The chemical problem at this site on the IclR-ED domain-containing protein from Hydrogenophaga sp. is a mixed surface. Phenylalanine, proline and leucine side chains lie among arginines, lysines and exposed backbone, so a binder has to cover greasy patches without stranding polar groups. The binder here is a nanobody. All structures and outcomes below are computed, not measured.

Target sequence: MLRALVEATVESAAYHVRQGRDRLCLYRVDSPHPVRDHARVGDLLPLGKGAGGRVLVAFDPELSEWERRDRVHYARVRADGYEALVGDRHSEIAGISVPVFRKTGELAAALTLTMPAHRYDERYVKNVLAAARELGSQLP

Starting nanobody: QVQLQESGGGLVQPGGSLRLSCAASGTDFVLYYMGWYRQAPGKERELVASIDLGGTAFYAESVEGRFTISRDNVKNTLYLQMNSLKPEDTAMYYCRDIYSMSWGQGTQVTVSS

Folding the sequences together gives this model.
């Protein structure tokens, strides 16, 4: 699934899960572009930062404490169904992240497409949404 | 592809109740995370309530305690029970699956004396 998303967009894709108070990158497919996001499988990143972390906070009811600290922002993420960050203060990286739900309704992960800010293309949101839907349908 | 159709709107007096329905049709779909949205004239569309496949719900502060979202996964139908309606609840109401990028025609709710 991640490979198909990277093929369609030519940008890097990552699958992040919550681990405690952080997000863990479990799977990743890198963009073939020489200039790309260089995050790695196994990286732990703070929840509340980046598109993937914000999606996890917005859609995980167990993270309500985090959600309350920026309720307006997370309500917008839930209303949109995704988070897109362009030129974030933390990096020159743009990201589009979408929740992946299990068939039980439980939030499984955040699926995130990352790219340099200058290659951000809002049209990729539809690709990430389609990939997240298909991935969720394949989870046990 | 899935298509969603809203119904159940109407004119009601303040303090009244309405129940909105959102019927899903199509082939080979699962509705993982559903929401009711509303848009009053001159305002931005806002999320009113949402519900995951397992039945866990979120509510906007302005409707909490008055509105109840529910779903019937056998009929693929989403509901919004609206009680203690106020004039500020007047809006066009829409349902949407989280993975959809399109909106239906909606159903009008008007709360007026």
């Amino acid at each position: 699934m991640l490979r198909a998303l990277v093929e369609a967009t030519v940008e890097s894709a990552a699958y992040h899960v919550r681990q405690g108070r952080d997000r863990l990158c479990l799977y990743r497919v890198d963009s073939p572009h020489p200039v790309r996001d260089h995050a790695r499988v196994g990286d732990l990143l703070p929840l509340g930062k980046g598109a993937g972390g914000r999606v996890l906070v917005a859609f995980d009811p167990e993270l309500s404490e985090w959600e309350r600290r920026d309720r307006v922002h997370y309500a917008r993420v839930r209303a949109d169904g995704y988070e897109a960050l362009v030129g974030d203060r933390h990096s020159e990286i743009a990201g589009i992240s979408v929740p992946v739900f299990r068939k039980t309704g439980e939030l499984a992960a955040a699926l995130t497409l990352t790219m340099p800010a200058h290659r951000y293309d809002e049209r990729y949101v539809k690709n990430v949404l389609a990939a997240a839907r298909e991935l969720g349908s394949q989870l046990p | 592809q899935v298509q969603l159709q809203e119904s159940g709107g109407g004119l009601v007096q303040p303090g009244g109740s309405l129940r909105l329905s959102c019927a899903a049709s199509g082939t080979d779909f699962v509705l993982y995370y559903m929401g009711w949205y509303r848009q009053a004239p001159g305002k931005e569309r806002e999320l009113v309530a949402s519900i995951d496949l397992g039945g866990t719900a979120f509510y906007a502060e302005s409707v909490e305690g008055r509105f109840t979202i529910s779903r019937d996964n056998v009929k693929n139908t989403l509901y919004l029970q609206m009680n203690s309606l106020k004039p500020e609840d007047t809006a066009m109401y829409y349902c949407r699956d989280i993975y959809s990028m399109s909106w239906g025609q909606g159903t009008q709710v008007t709360v007026s004396s």

Numbering runs sequentially along each chain, without an antibody scheme. Mutated residues always belong to the nanobody, and the residues they touch belong to the target. Each candidate is compared with the parent, the best design so far.

The first candidate combines leucine 53 to arginine, tyrosine 99 to glutamine and methionine 101 to glutamine. Leu53, in CDR2, rests on the target's Lys103–Gly105 loop. In CDR3, Tyr99 packs against Val98, Leu129, Ala132 and Arg133 and hydrogen-bonds to the backbone of Pro99 and Phe101, while Met101 lies on Lys126 and Leu129. I'd call this a heavy loser for predicted binding. No reliable pose emerges, perhaps because so much nonpolar contact goes at once.

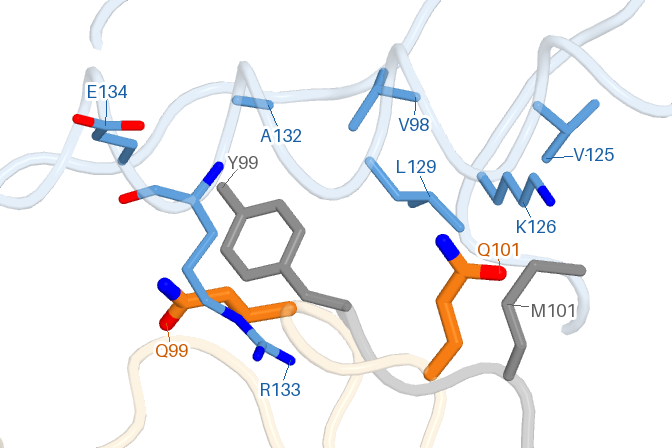
Tyrosine 99 and methionine 101 to glutamine, overlaid on the parent's pose near Lys126, Leu129 and Arg133, with old side chains gray, new ones orange and target residues blue. Dashes in these pictures mark polar contacts in a single prediction; only those that persist from model to model count as bonds in the text.

The next candidate pairs leucine 53 to arginine and tyrosine 99 to glutamine with glycine 54 to serine, in CDR2, where Gly54 only grazes Thr104 and Gly105. Predicted affinity declines sharply. The pose is uncertain, and keeping Met101 is evidently not enough to support this combination.

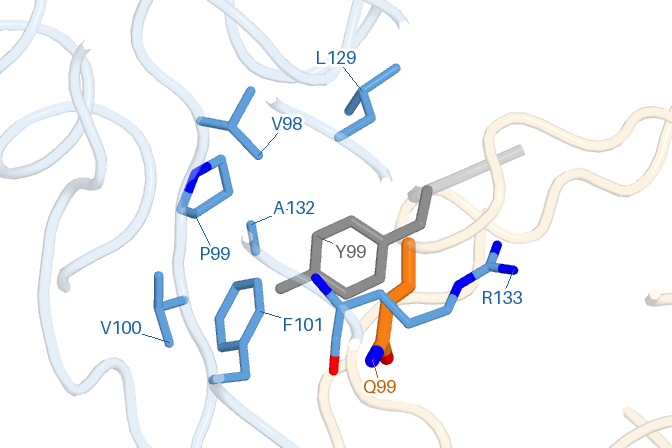
Tyrosine 99 to glutamine, overlaid on the parent's pose near Pro99, Phe101 and Arg133.

Tyrosine 99 to glutamine now comes with tyrosine 32 to leucine and methionine 34 to leucine, both in CDR1. Tyr32 covers Phe101, Arg102 and Lys103, while Met34 has no lasting contact. Modelled recognition is much poorer. No dependable complex appears, possibly because two rings near the target's Phe101 disappear together.

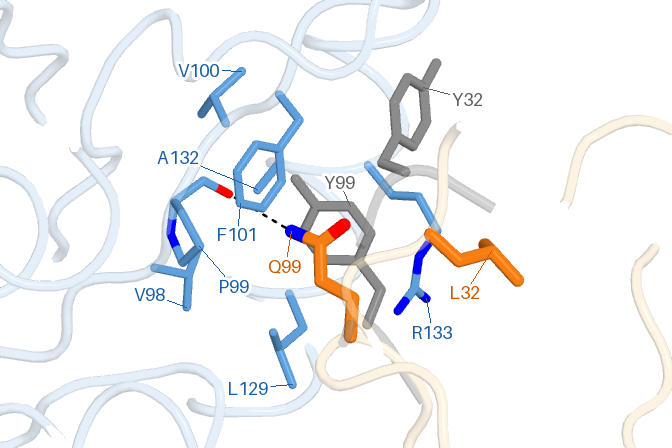
Tyrosine 99 to glutamine and tyrosine 32 to leucine, near Pro99, Phe101 and Arg133.

Another candidate takes tyrosine 32 to leucine, aspartate 52 to asparagine and isoleucine 98 to threonine. Asp52, in CDR2, skims Gly105, and Ile98, in CDR3, packs on Phe59, Gly81 and Pro99. With these mutations, the complex is predicted to form less readily. Its geometry is unresolved, though threonine plausibly covers that greasy patch less well.

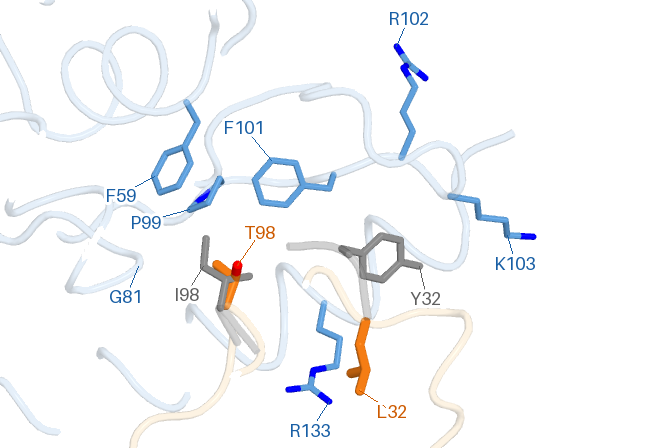
Isoleucine 98 to threonine and tyrosine 32 to leucine, near Phe59, Pro99 and Phe101.

Next come tyrosine 32 to asparagine, threonine 56 to aspartate and tyrosine 99 to leucine. Both tyrosines border the target's Phe101, and Thr56, in CDR2, sits against Pro61. The predicted binding call is greatly weakened relative to the parent. There is no trustworthy pose, but leucine cannot make side-chain hydrogen bonds, and proline offers aspartate no countercharge.

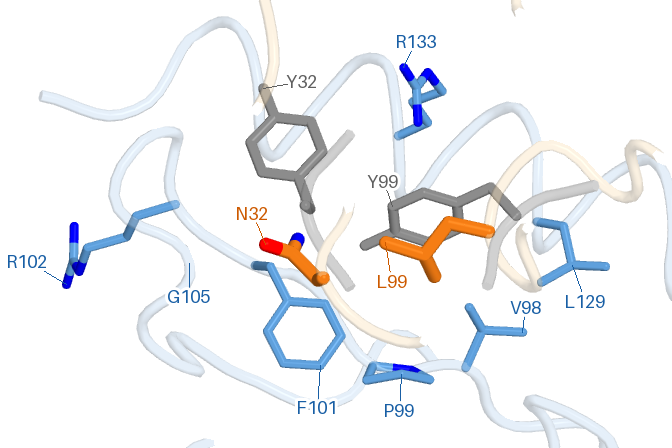
Tyrosine 99 to leucine and tyrosine 32 to asparagine, near Phe101, Leu129 and Arg133.

Leucine 53 to lysine, threonine 56 to leucine and tyrosine 99 to valine alter the contacts with the Lys103 loop, Pro61 and the Leu129 helix, respectively. They leave the nanobody a far weaker predicted binder. Its placement is unclear. I suspect valine is too short and nonpolar to engage the backbone that Tyr99 reaches.

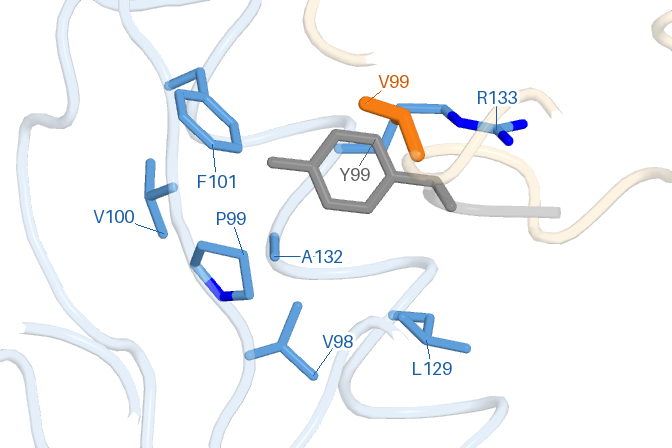
Tyrosine 99 to valine, overlaid on the parent's pose near Pro99, Phe101 and Leu129.

The following candidate carries tyrosine 33 to glutamine, isoleucine 98 to leucine and serine 100 to tryptophan. Tyr33, in CDR1, packs on Phe59 and Phe101, Ile98 also meets Phe59, and Ser100 brushes Arg133. I'd call it a big loser for modelled binding. Without a firm pose, lost aromatic packing and crowding by tryptophan both remain possible explanations.

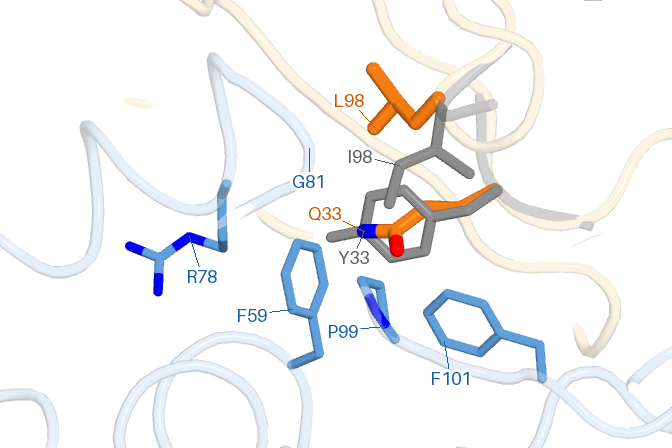
Isoleucine 98 to leucine and tyrosine 33 to glutamine, overlaid on the parent's pose near Phe59 and Phe101.

Aspartate 52 to glutamate, arginine 96 to lysine and tyrosine 99 to phenylalanine are all conservative mutations. Asp52 lies by Gly105, Arg96 in CDR3 hydrogen-bonds to the backbone of Ala79 and Asp80, and Tyr99 bonds to that of Pro99 and Phe101. Computed affinity declines steeply. No pose is convincing, and losing the hydroxyl and guanidinium groups may cost those hydrogen bonds.

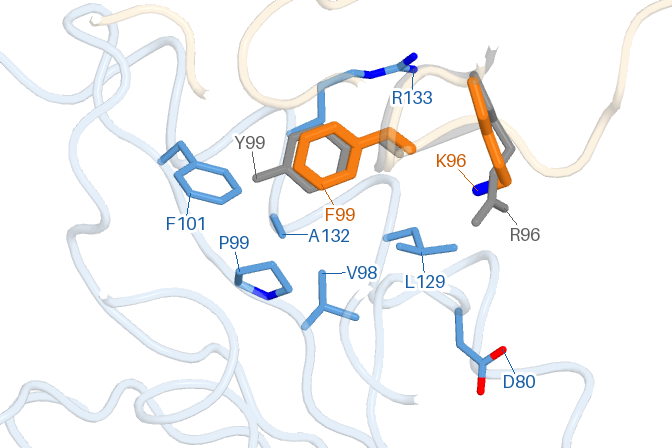
Tyrosine 99 to phenylalanine and arginine 96 to lysine, near Asp80, Pro99 and Phe101.

Now take tyrosine 32 to isoleucine, arginine 96 to asparagine and serine 100 to threonine, at positions touching Phe101–Lys103, Ala79–Asp80 and, lightly, Arg133. Predicted recognition is poorer. Ile32 keeps Phe101 and Lys103 but loses Arg102, Asn96 makes no stable contact, and Thr100 still only brushes Arg133. The shorter side chains at 32 and 96 probably lack reach.

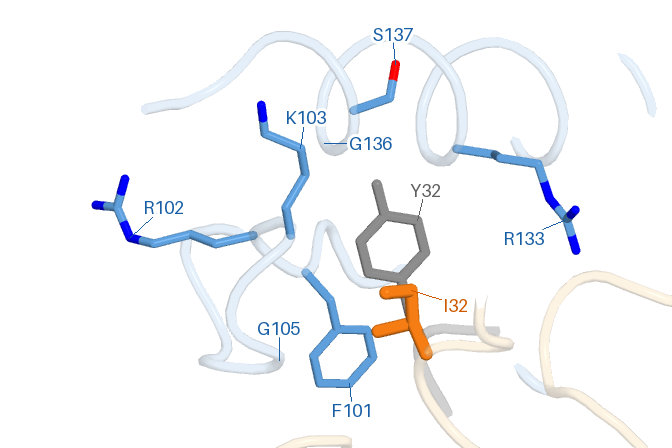
Tyrosine 32 to isoleucine, near Phe101, Arg102 and Lys103.

Tyrosine 32 to threonine, leucine 53 to asparagine and threonine 56 to isoleucine change the residues lying on Phe101–Gly105 and Pro61. The complex is expected to form less readily. The model settles on no clear arrangement, though smaller polar residues at 32 and 53 may leave the target's loop poorly covered.

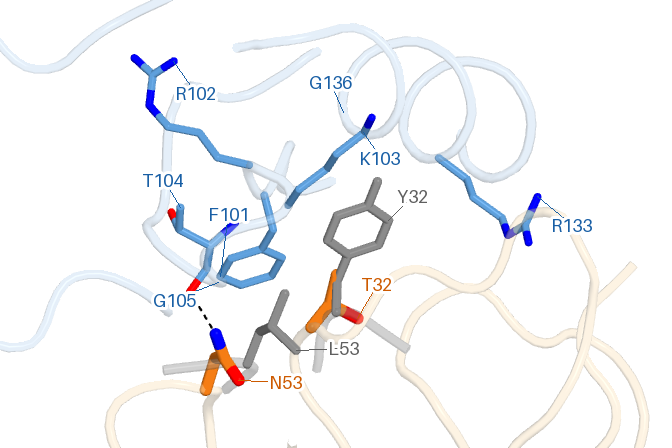
Tyrosine 32 to threonine and leucine 53 to asparagine, near Phe101, Lys103 and Gly105.

Another candidate joins aspartate 52 to leucine with leucine 53 to arginine and tyrosine 99 to glutamine. In the parent, these positions graze Gly105, rest on the Lys103 loop and pack against the Leu129 helix. The predicted binding call is greatly improved, and this becomes the parent.

Leu52 packs on Phe101, while Arg53 only skims Lys103 and Gly105. Gln99 hydrogen-bonds to the Pro99 backbone, packs on Phe101 and Arg133, and bonds to Arg133 through its own backbone. The nanobody's Tyr33 leaves Phe101 for Arg78, packing on it and bonding to its backbone, while framework Tyr37 and Leu47 lose some packing. Arg53 and Gln99 fare badly in earlier combinations, so my inference is that replacing a charge with a greasy group beside Phe101 makes the difference, although no candidate isolates it.

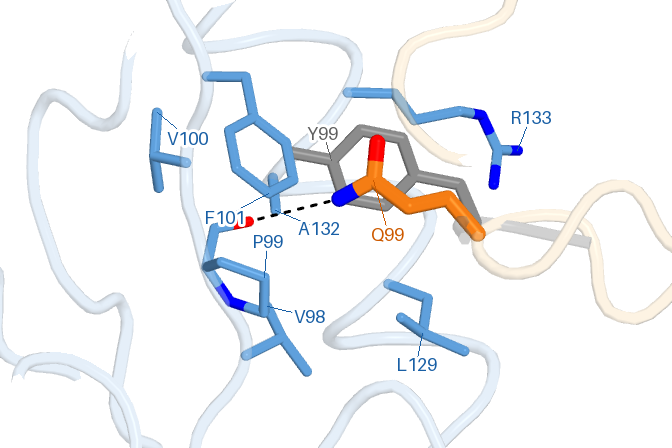
Tyrosine 99 to glutamine, near Pro99, Phe101 and Arg133.

On this parent come phenylalanine 29 to leucine, glycine 54 to serine and methionine 101 to glutamine. Phe29, in CDR1, now packs on Arg133, Gly54 grazes Thr104 and Gly105, and Met101 lies on Lys126 and Leu129. They leave an about equally good predicted binder, and the parent stays. Leu29 loses its contact and Tyr32 comes off Lys103, but Ser54 packs on Gly105, and Gln101 keeps Leu129 while bonding to the Asp80 backbone. Gains and losses may cancel.

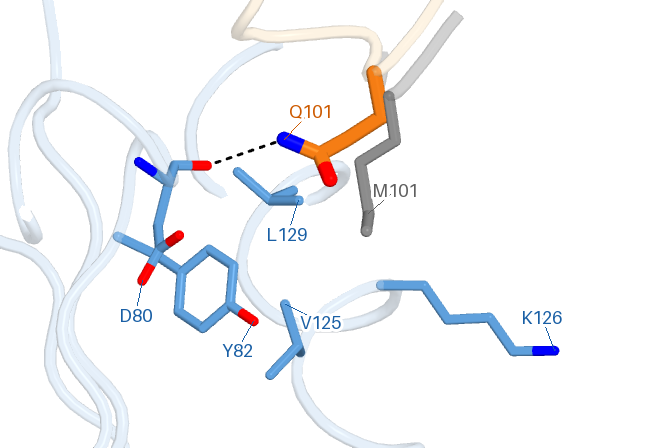
Methionine 101 to glutamine, near Asp80, Lys126 and Leu129.

Next are tyrosine 33 to isoleucine, glycine 54 to asparagine and methionine 101 to tryptophan. Tyr33 holds Phe59 and Arg78, with the other two placed as before. I'd call this a major loser for predicted binding. Ile33 meets Phe59 and Phe101, Asn54 meets Gly105, Trp101 spreads over Tyr82, Val125, Lys126 and Leu129, and the nanobody's Thr56 regains Pro61. The extra packing doesn't explain the drop, but losing Tyr33's hydrogen bond to Arg78 might.

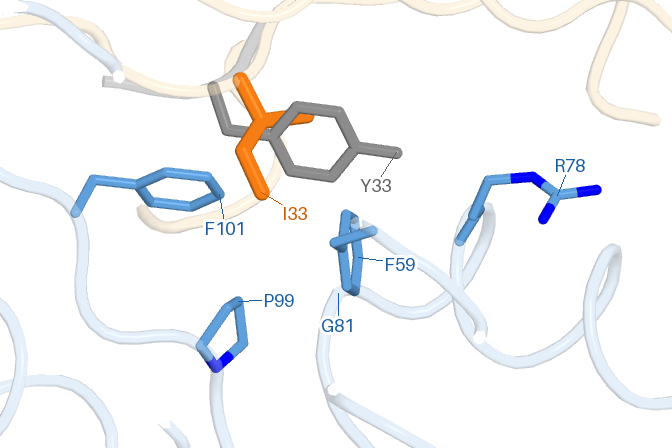
Tyrosine 33 to isoleucine, near Phe59, Arg78 and Phe101.

Leucine 52 to arginine, phenylalanine 58 to methionine and isoleucine 98 to leucine follow. Leu52 covers Phe101, Phe58 in CDR2 leans on Arg78, and Ile98 now merely brushes Arg78, Asp80 and Gly81. Predicted affinity falls a long way. No credible pose results, which fits the idea that charge beside Phe101 is unwelcome.

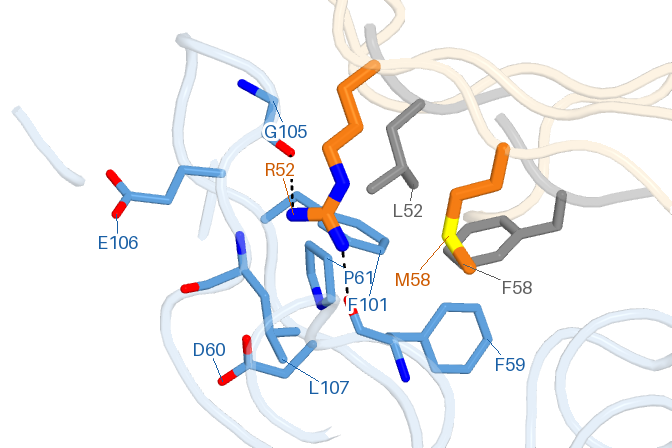
Leucine 52 to arginine and phenylalanine 58 to methionine, near Phe59, Pro61 and Phe101.

Tyrosine 33 to aspartate, phenylalanine 58 to tyrosine and arginine 96 to tyrosine involve two residues packing on Arg78 and one bonding to the Ala79 backbone. Modelled recognition is far poorer. The binding mode is undetermined, though aspartate would be a poor substitute for a ring against Phe59.

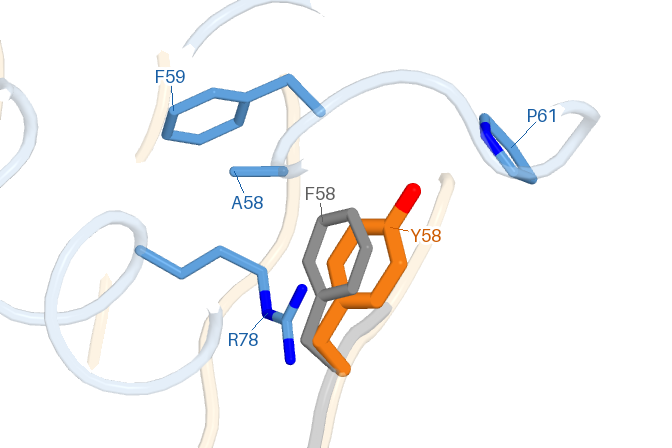
Phenylalanine 58 to tyrosine, overlaid on the parent's pose near Phe59, Pro61 and Arg78.

Then come valine 30 to threonine, leucine 52 to isoleucine and glycine 54 to serine. Val30, in CDR1, has no persistent contact, Leu52 sits on Phe101, and Gly54 grazes Thr104 and Gly105. The complex is predicted to form more readily, and these mutations are kept. Thr30 stays clear of the target, Ile52 retains Phe101, and Ser54 packs on Gly105 and Glu106. Elsewhere, Tyr33 regains Phe101, Thr56 meets Pro61 and Phe58 adds Phe59, while Tyr32 loses Lys103 and Arg96 its bond to Ala79. A snugger fit of CDR2 seems the likely reason.

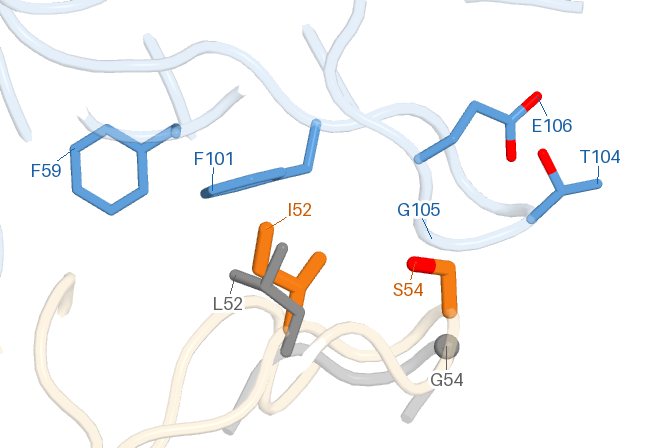
Leucine 52 to isoleucine and glycine 54 to serine, near Phe101, Gly105 and Glu106.

This candidate is the best overall, with a confidently modelled interface and far better predicted binding than the start. It carries Thr30, Ile52, Arg53, Ser54 and Gln99.

Final nanobody: QVQLQESGGGLVQPGGSLRLSCAASGTDFTLYYMGWYRQAPGKERELVASIIRSGTAFYAESVEGRFTISRDNVKNTLYLQMNSLKPEDTAMYYCRDIQSMSWGQGTQVTVSS

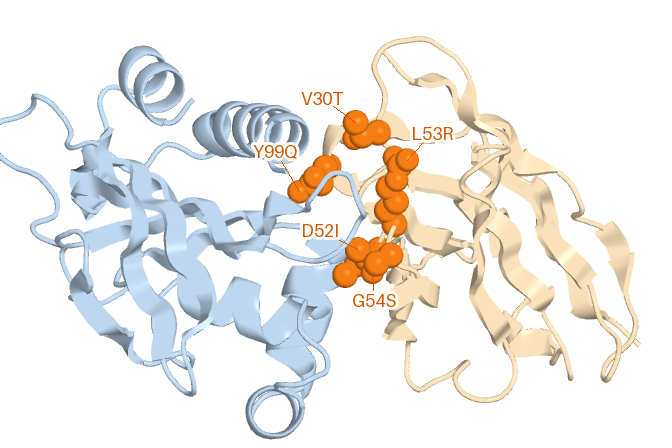
The whole final complex, with the target pale blue, the nanobody pale orange and side chains that differ from the start as orange spheres.

The predictions favor a binder that surrounds the target's Phe101, using leucine or isoleucine at 52 and tyrosines at 32 and 33. Tyr32 also bonds to the Ser137 backbone, while Tyr33 and Phe58 cover the target's Phe59 and Arg78. Position 99 appears to need a side chain that hydrogen-bonds to the Pro99 backbone, with glutamine succeeding only alongside a hydrophobic residue at 52. Around the edge, serine at 54 fits the Gly105 loop, methionine or glutamine at 101 covers Leu129, and framework Tyr37 and Leu47 hold Ala79. With the caveat that every mutation comes in a group, the predictions argue against charged or polar residues at 52, nonaromatic residues at 32 or 33, and purely nonpolar residues at 99.